# Tuning a minibinder against a halobacterial ArsR family regulator

The surface our binder covers centres on a loop of small residues and a phenylalanine, flanked by helices and by a second loop with charged side chains and a tyrosine. It belongs to an ArsR family transcriptional regulator from Halobacteria, and the sequence shown may be just one domain of the protein.

Target: MRYRPQWMNDSDDTILEFLAETGAAFSKRGLEVNFEQRGINVSYSTIKRRTEKLENAGLIKCVEQKGSYYAISESGEQYLEGELDMDNISEPDKGKNGK

Starting binder, 64 residues: NKKKEEQEKLAEEALEKFLKLGLPGPVEDLAYSYASLFKRRYPDEDISFEFLYDFYLKKIKELQ

This is the structural model for those sequences.
Amino acid sequence: MRYRPQWMNDSDDTILEFLAETGAAFSKRGLEVNFEQRGINVSYSTIKRRTEKLENAGLIKCVEQKGSYYAISESGEQYLEGELDMDNISEPDKGKNGK
Amino acid sequence: NKKKEEQEKLAEEALEKFLKLGLPGPVEDLAYSYASLFKRRYPDEDISFEFLYDFYLKKIKELQ
């Protein structure tokens, strides 16, 4: 059973599950198109916000530095399997100097 | 050259498997996704991402 922290929501699980299932990297638009094909109702603006948070938390990663394509990280896979210690994964601050 | 031909053969064999995933999207996104999948599935192969991307983009366009 995975232990979802307070800062995560259903859209985060949706993104992580899709990336783990496919094993490939996707752009934010690529995620939107794939979700639309599957009848998954997650907007582009939500994808943009959640991919940023997931990357900052280390649950997804940019692949090959060639633009904004994302794949699931090892930590993201561990989260889905309930094997990640979420006490070590905190929500990224919104501007550290300004709190 | 012989190394390029071997790399192309392996990449094409892998692409045949990847196409079975049925991913939607523009050909450029598909080429990127499949190149990324190759690097993940075959981490010991010394084939650059750029080579894979360009090769897959060409092959996918040919299937149109």

The binder lays its second helix across the target's G23 and A25, out to Y69 and E77. The preceding binder loop meets the target's F26, V33, N34 and Q37, while helix 3 reaches the target's E64.

All structures and effects here are computed, with no confirmation from experiment. Each step mutates the running best and is compared with it.

## Step 1: Y32V

Y32V, in helix 2, gives a predicted gain and becomes the running best. The tyrosine lies against the target's A25, K66 and Y69 and hydrogen bonds to the V63 backbone. Valine keeps only K66 and Y69, and the binder's S36 stops packing on the target's A25. Lost contacts hardly explain a gain, but the ring may be too bulky here.

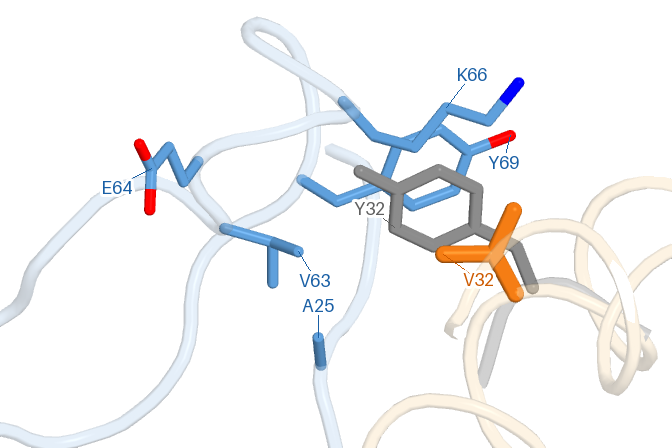
Y32V near the target's A25, K66 and Y69, with the old side chain gray, the new one orange and target residues blue. Dashes in these pictures mark polar contacts in a single prediction; the text counts only contacts that most of the models share.

## Step 2: L37M

Predicted affinity is about the same with L37M, so leucine stays. In helix 2, it covers the target's G23 and A24, whereas methionine touches only A24. Either hydrophobic side chain seems acceptable against this loop.

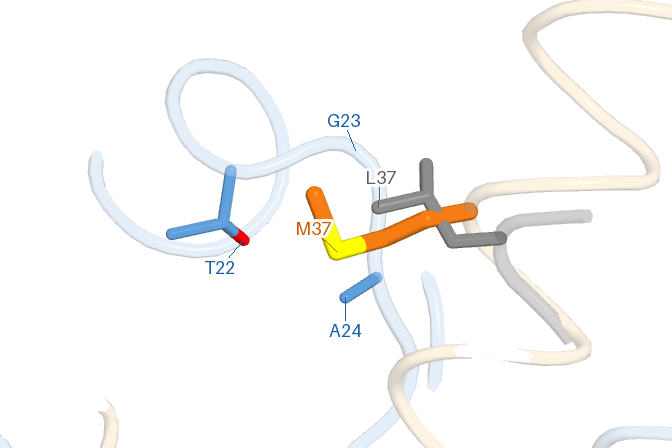
L37M beside the target's G23 and A24.

## Step 3: V32I

V32I is inferior by the score, and we keep valine. Both side chains rest on the target's K66 and Y69. Isoleucine's extra carbon finds no new partner, which suggests that space is limited.

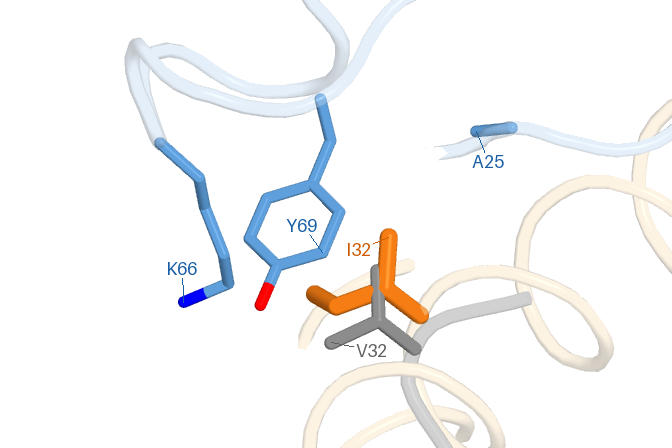
V32I with the target's K66 and Y69.

## Step 4: L23G

L23G brings a large predicted loss and is discarded. Leucine in this binder loop packs against the target's F26, and with glycine the model cannot place the binder reliably. Removing a hydrophobic anchor and loosening the backbone could both contribute.

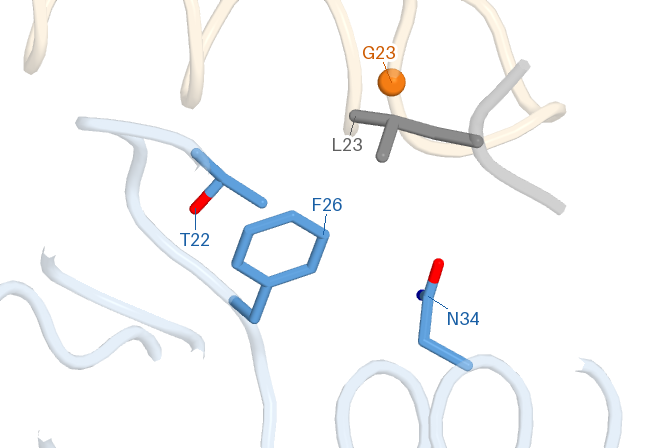
L23G near the target's T22, F26 and N34.

## Step 5: L21M

With L21M the binder is more likely to bind, by the model, and we carry it forward. Leucine at this helix 1 position has no consistent partner, but methionine reaches the target's T22. Its longer, flexible chain probably bridges a gap to the threonine.

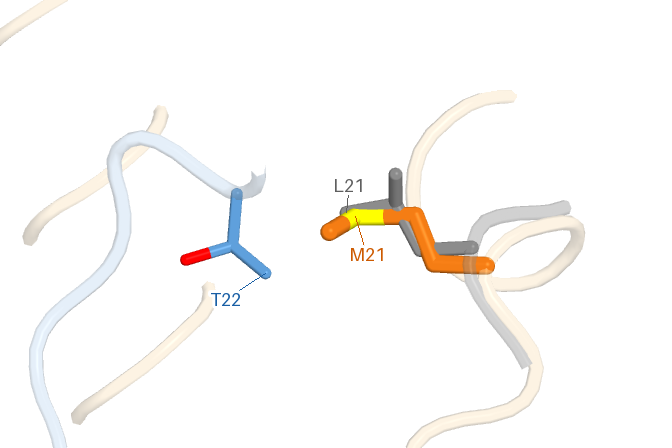
L21M next to the target's T22.

## Step 6: S33A

S33A is expected to enhance affinity and joins the running best. This helix 2 serine hydrogen bonds to the target's A25 backbone. Alanine packs on the target's F26 instead, while the binder's S36 picks up a bond to A25. The backbone thus keeps a polar partner, and the ring gains a nonpolar neighbour that likely suits it better.

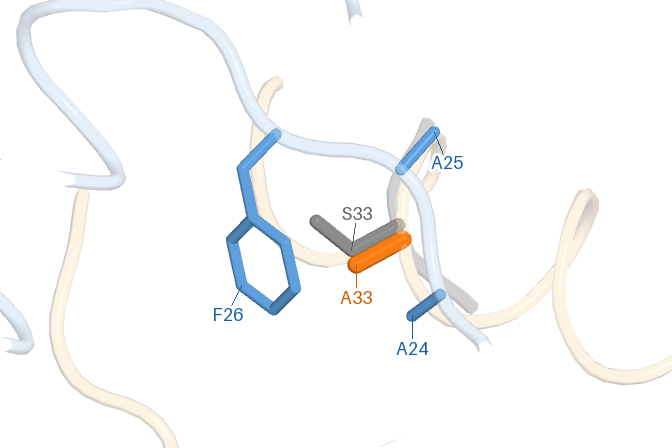
S33A with the target's A24, A25 and F26.

## Step 7: L23I

Predicted affinity is lower for L23I, so leucine remains. Both isomers contact the target's F26, leaving the difference unexplained by contacts alone. Branching closer to the backbone may fit the ring or the binder's own loop less well.

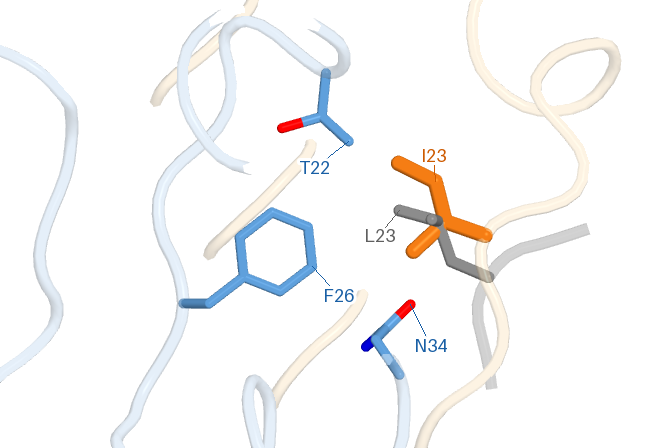
L23I beside the target's F26.

## Step 8: F49Y and Y53W

Together, F49Y and Y53W in helix 3 give a predicted loss, and neither is kept. Position 49 trades the target's E64 and K66 for Q65, and position 53 loses its hold on K66. Larger rings may sit poorly along that lysine, though we cannot separate the two effects.

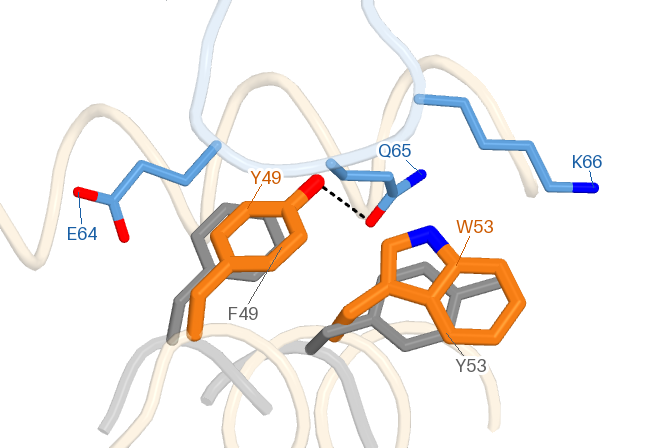
F49Y and Y53W facing the target's E64, Q65 and K66.

## Step 9: Y53F

Y53F leaves the score essentially level, and tyrosine stays. Phenylalanine lies along the target's K66 just as tyrosine does, so the hydroxyl appears dispensable.

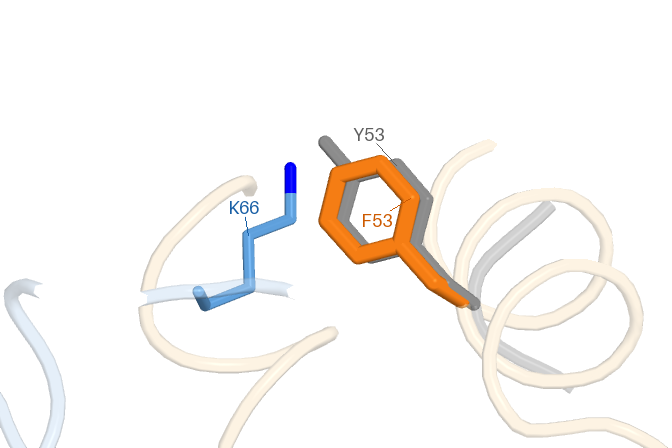
Y53F against the target's K66.

## Step 10: P24S and S36E

The pair P24S and S36E is far inferior by the score and is dropped. In the binder loop, proline's packing on the target's V33, N34 and Q37 gives way to hydrogen bonds with N34 and Q37. Glutamate at 36 loses serine's bond to the target's A25 backbone and lies among A24, A25, V63 and A71. A charge in such nonpolar company is plausibly costly, but losing the proline may matter too.

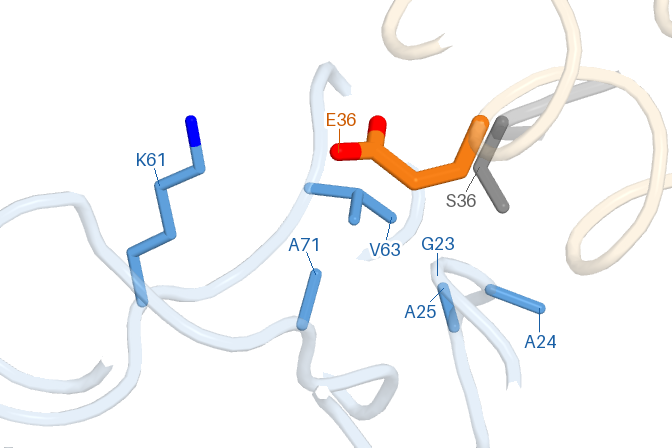
S36E among the target's A24, A25, V63 and A71.

## Step 11: R40Y

R40Y makes little difference to predicted affinity, so we retain arginine. From helix 2, arginine covers the target's G23 and forms a salt bridge with E77. Tyrosine also covers G23, and both packs against and hydrogen bonds to E77, apparently a fair substitute for the charge pair.

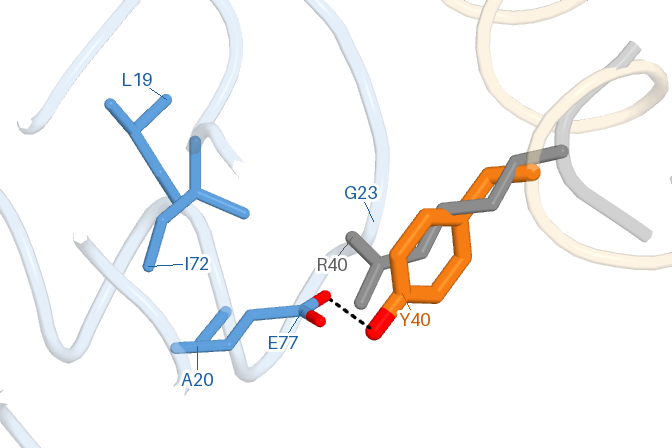
R40Y with the target's G23 and E77.

## Step 12: P24Y and L37A

Combining P24Y with L37A is superior by the score, and both enter the running best. Tyrosine gives up proline's packing on the target's V33 and N34, but lies against Q37 and bonds to N34 through its backbone. Alanine at 37 touches the target's A24 where leucine touched G23. The binder's M21 also gains a backbone hydrogen bond to the target's R38. The binder may be settling closer, though neither mutation can claim the credit alone.

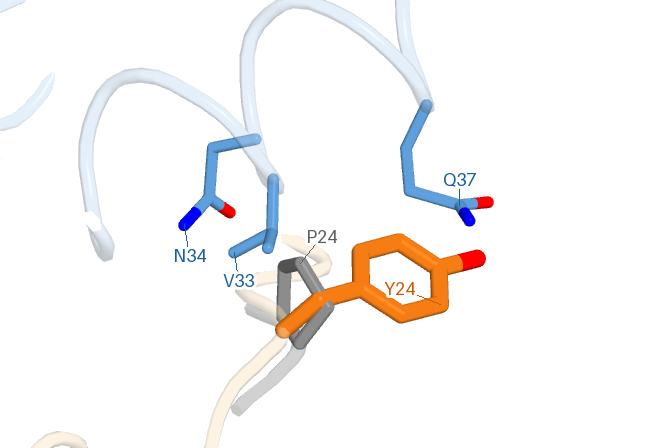
P24Y beside the target's V33, N34 and Q37.

## Step 13: E45Y

E45Y is neutral by the score and is left out. Neither side chain at this binder loop position holds a contact with the target. The binder's V32 and F49 pick up the target's K66, without evident benefit.

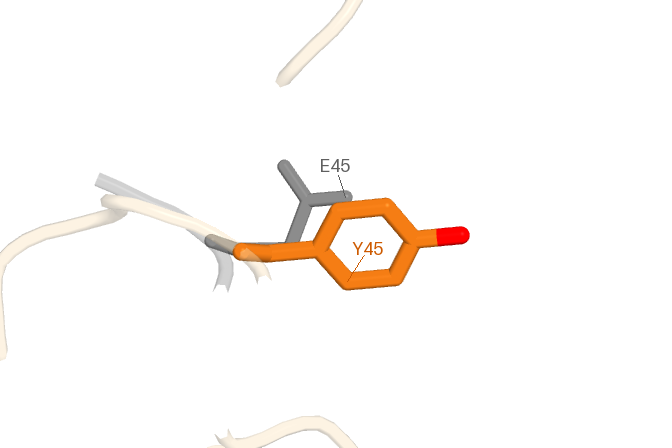
E45Y, with no target residue close enough to draw.

## Step 14: R40H

With R40H the binder is about as likely to bind, by the model, and arginine stays. Histidine still covers the target's G23 and replaces the E77 salt bridge with a hydrogen bond. The binder's S36 and F49 add contacts with the target's A24 and V63, respectively. Again, a polar partner seems enough for E77.

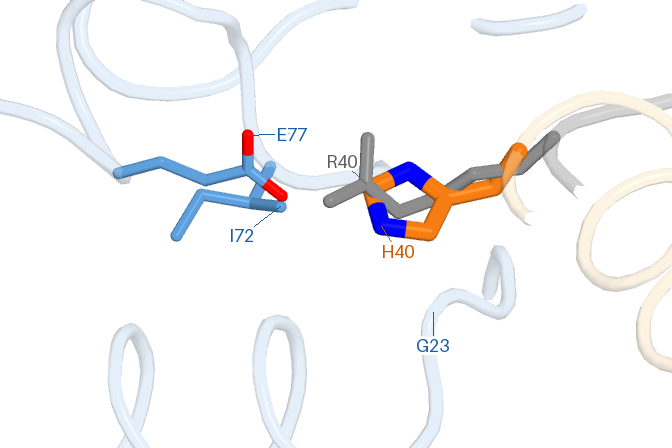
R40H with the target's G23 and E77.

## Step 15: V32Q and Y53I

Predicted affinity is much lower with V32Q and Y53I, and both are set aside. Glutamine keeps valine's contact with the target's Y69 but brings a polar amide to the ring. Isoleucine at 53 no longer reaches the target's K66. Either change could account for the drop.

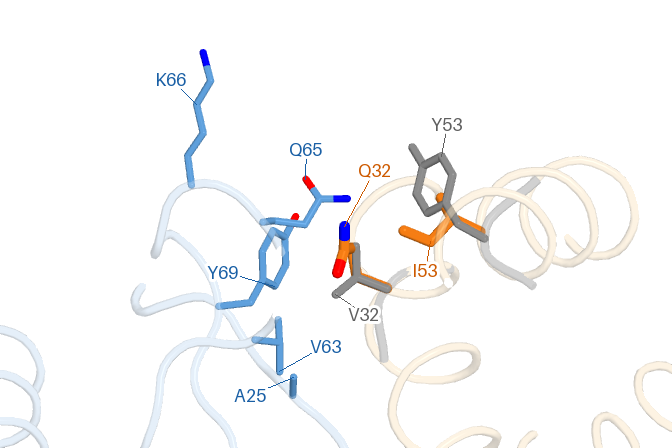
V32Q and Y53I near the target's K66 and Y69.

## Step 16: A33V and R40K

A33V with R40K yields no clear predicted change, so the running best stands. Valine keeps the contact with the target's F26, and lysine preserves both G23 packing and the E77 salt bridge. Elsewhere, the binder's L23 gains the target's F18 and T22, and its S36 takes over A24 from its A37, while its M21 loses the bond to R38. These shifts may cancel out.

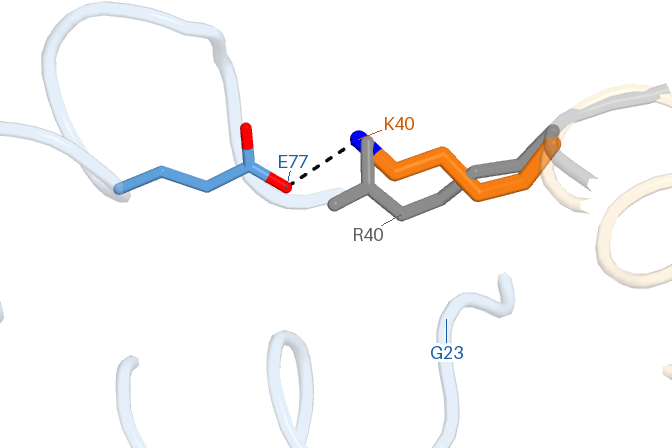
R40K with the target's G23 and E77.

## Step 17: S36K and A37P

S36K plus A37P is expected to reduce affinity sharply, and we keep neither. Serine and alanine fit against the target's A25 and A24, whereas the mutant has no dependable bound arrangement. Lysine may crowd that loop, and proline, lacking a backbone NH, probably disrupts helix 2.

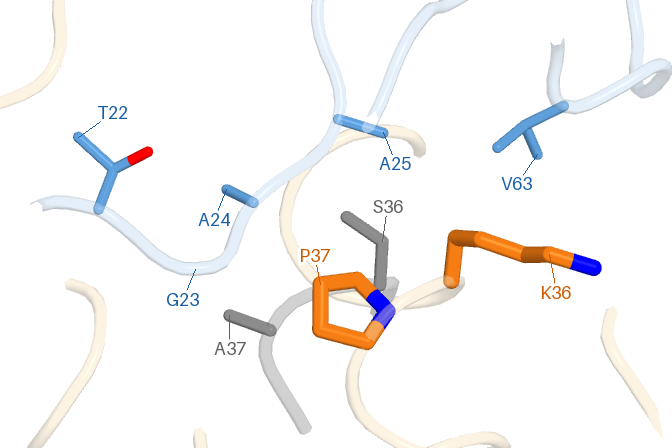
S36K and A37P by the target's G23, A24 and A25.

## Step 18: V32G

V32G makes the binder far less likely to bind, by the model, so valine remains. Glycine loses the target's Y69, as does the binder's D29 packing, and the binder's M21 lets go of the target's R38. Shrinking this position evidently has a limit, perhaps because glycine leaves a gap and weakens the helix.

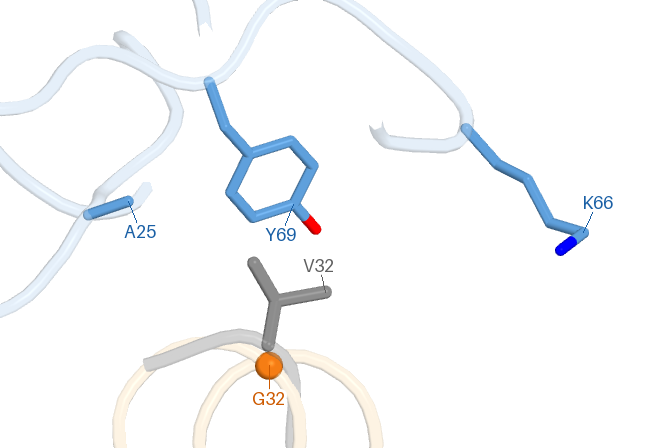
V32G near the target's A25, K66 and Y69.

## Step 19: Y24K and Y34Q

Y24K with Y34Q produces a large predicted loss and is not adopted. Lysine keeps tyrosine's contacts with the target's N34 and Q37 and adds V33. The binder's L23 and V32 gain contacts too, although its M21 loses the bond to the target's R38. Binder position 34 has no lasting target contact in either form. The interface explains little here, and that tyrosine may instead support the binder's own fold.

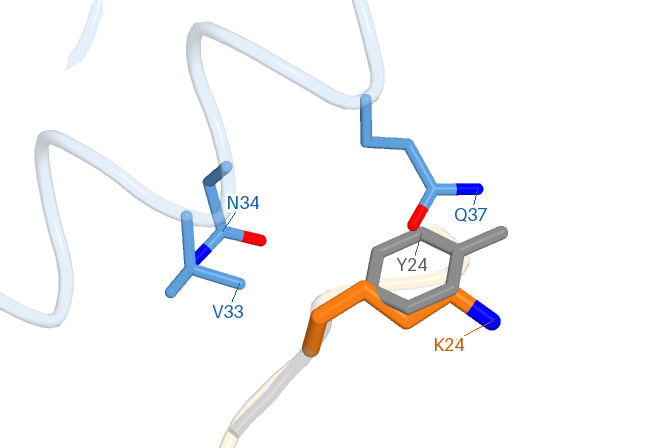
Y24K beside the target's V33, N34 and Q37.

## What the target wants

The best design overall comes from step 12 and carries L21M, P24Y, Y32V, S33A and L37A. It is far superior to the start by the score, and its modelled interface is confident.

Final binder: NKKKEEQEKLAEEALEKFLKMGLYGPVEDLAVAYASAFKRRYPDEDISFEFLYDFYLKKIKELQ

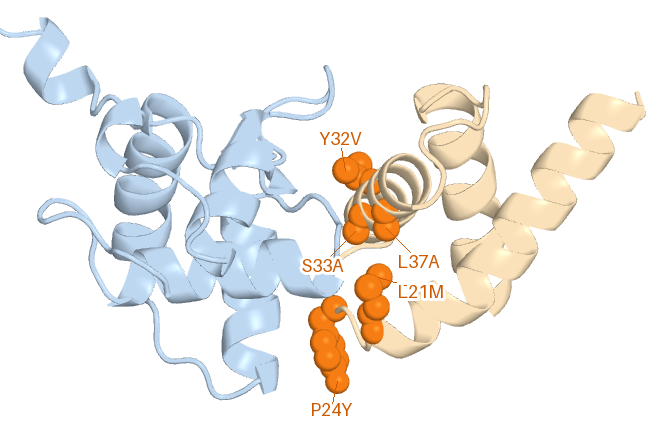
The final complex, with the target pale blue, the binder pale orange and side chains that differ from the start as orange spheres.

The predictions favor compact side chains on the binder's helix 2. Valine at 32 suits the target's Y69, which also hydrogen bonds to the binder's D29. Alanine at 33 meets the target's F26, and serine at 36 bonds to the A25 backbone. Alanine at 37 rests on the target's A24, though its advantage appears only together with tyrosine at 24.

Around that centre, they favor leucine at 23 against the target's F26, methionine at 21 reaching T22, and tyrosine at 24 along Q37. Helix 3 offers phenylalanine at 49 to the target's E64 and tyrosine or phenylalanine at 53 to K66. Position 40 is permissive, accepting varied side chains that cover the target's G23 and give E77 a polar partner. The binder's E50 sits near the target's E64, a possible repulsion that remains untested.

By the model, avoid glycine or isoleucine at 23 and 32, and tyrosine at 32. Charge at 36, proline at 37, glutamine at 32 or 34, serine or lysine at 24, tyrosine at 49, and tryptophan or isoleucine at 53 also warrant caution, though each appears only as half of a losing pair.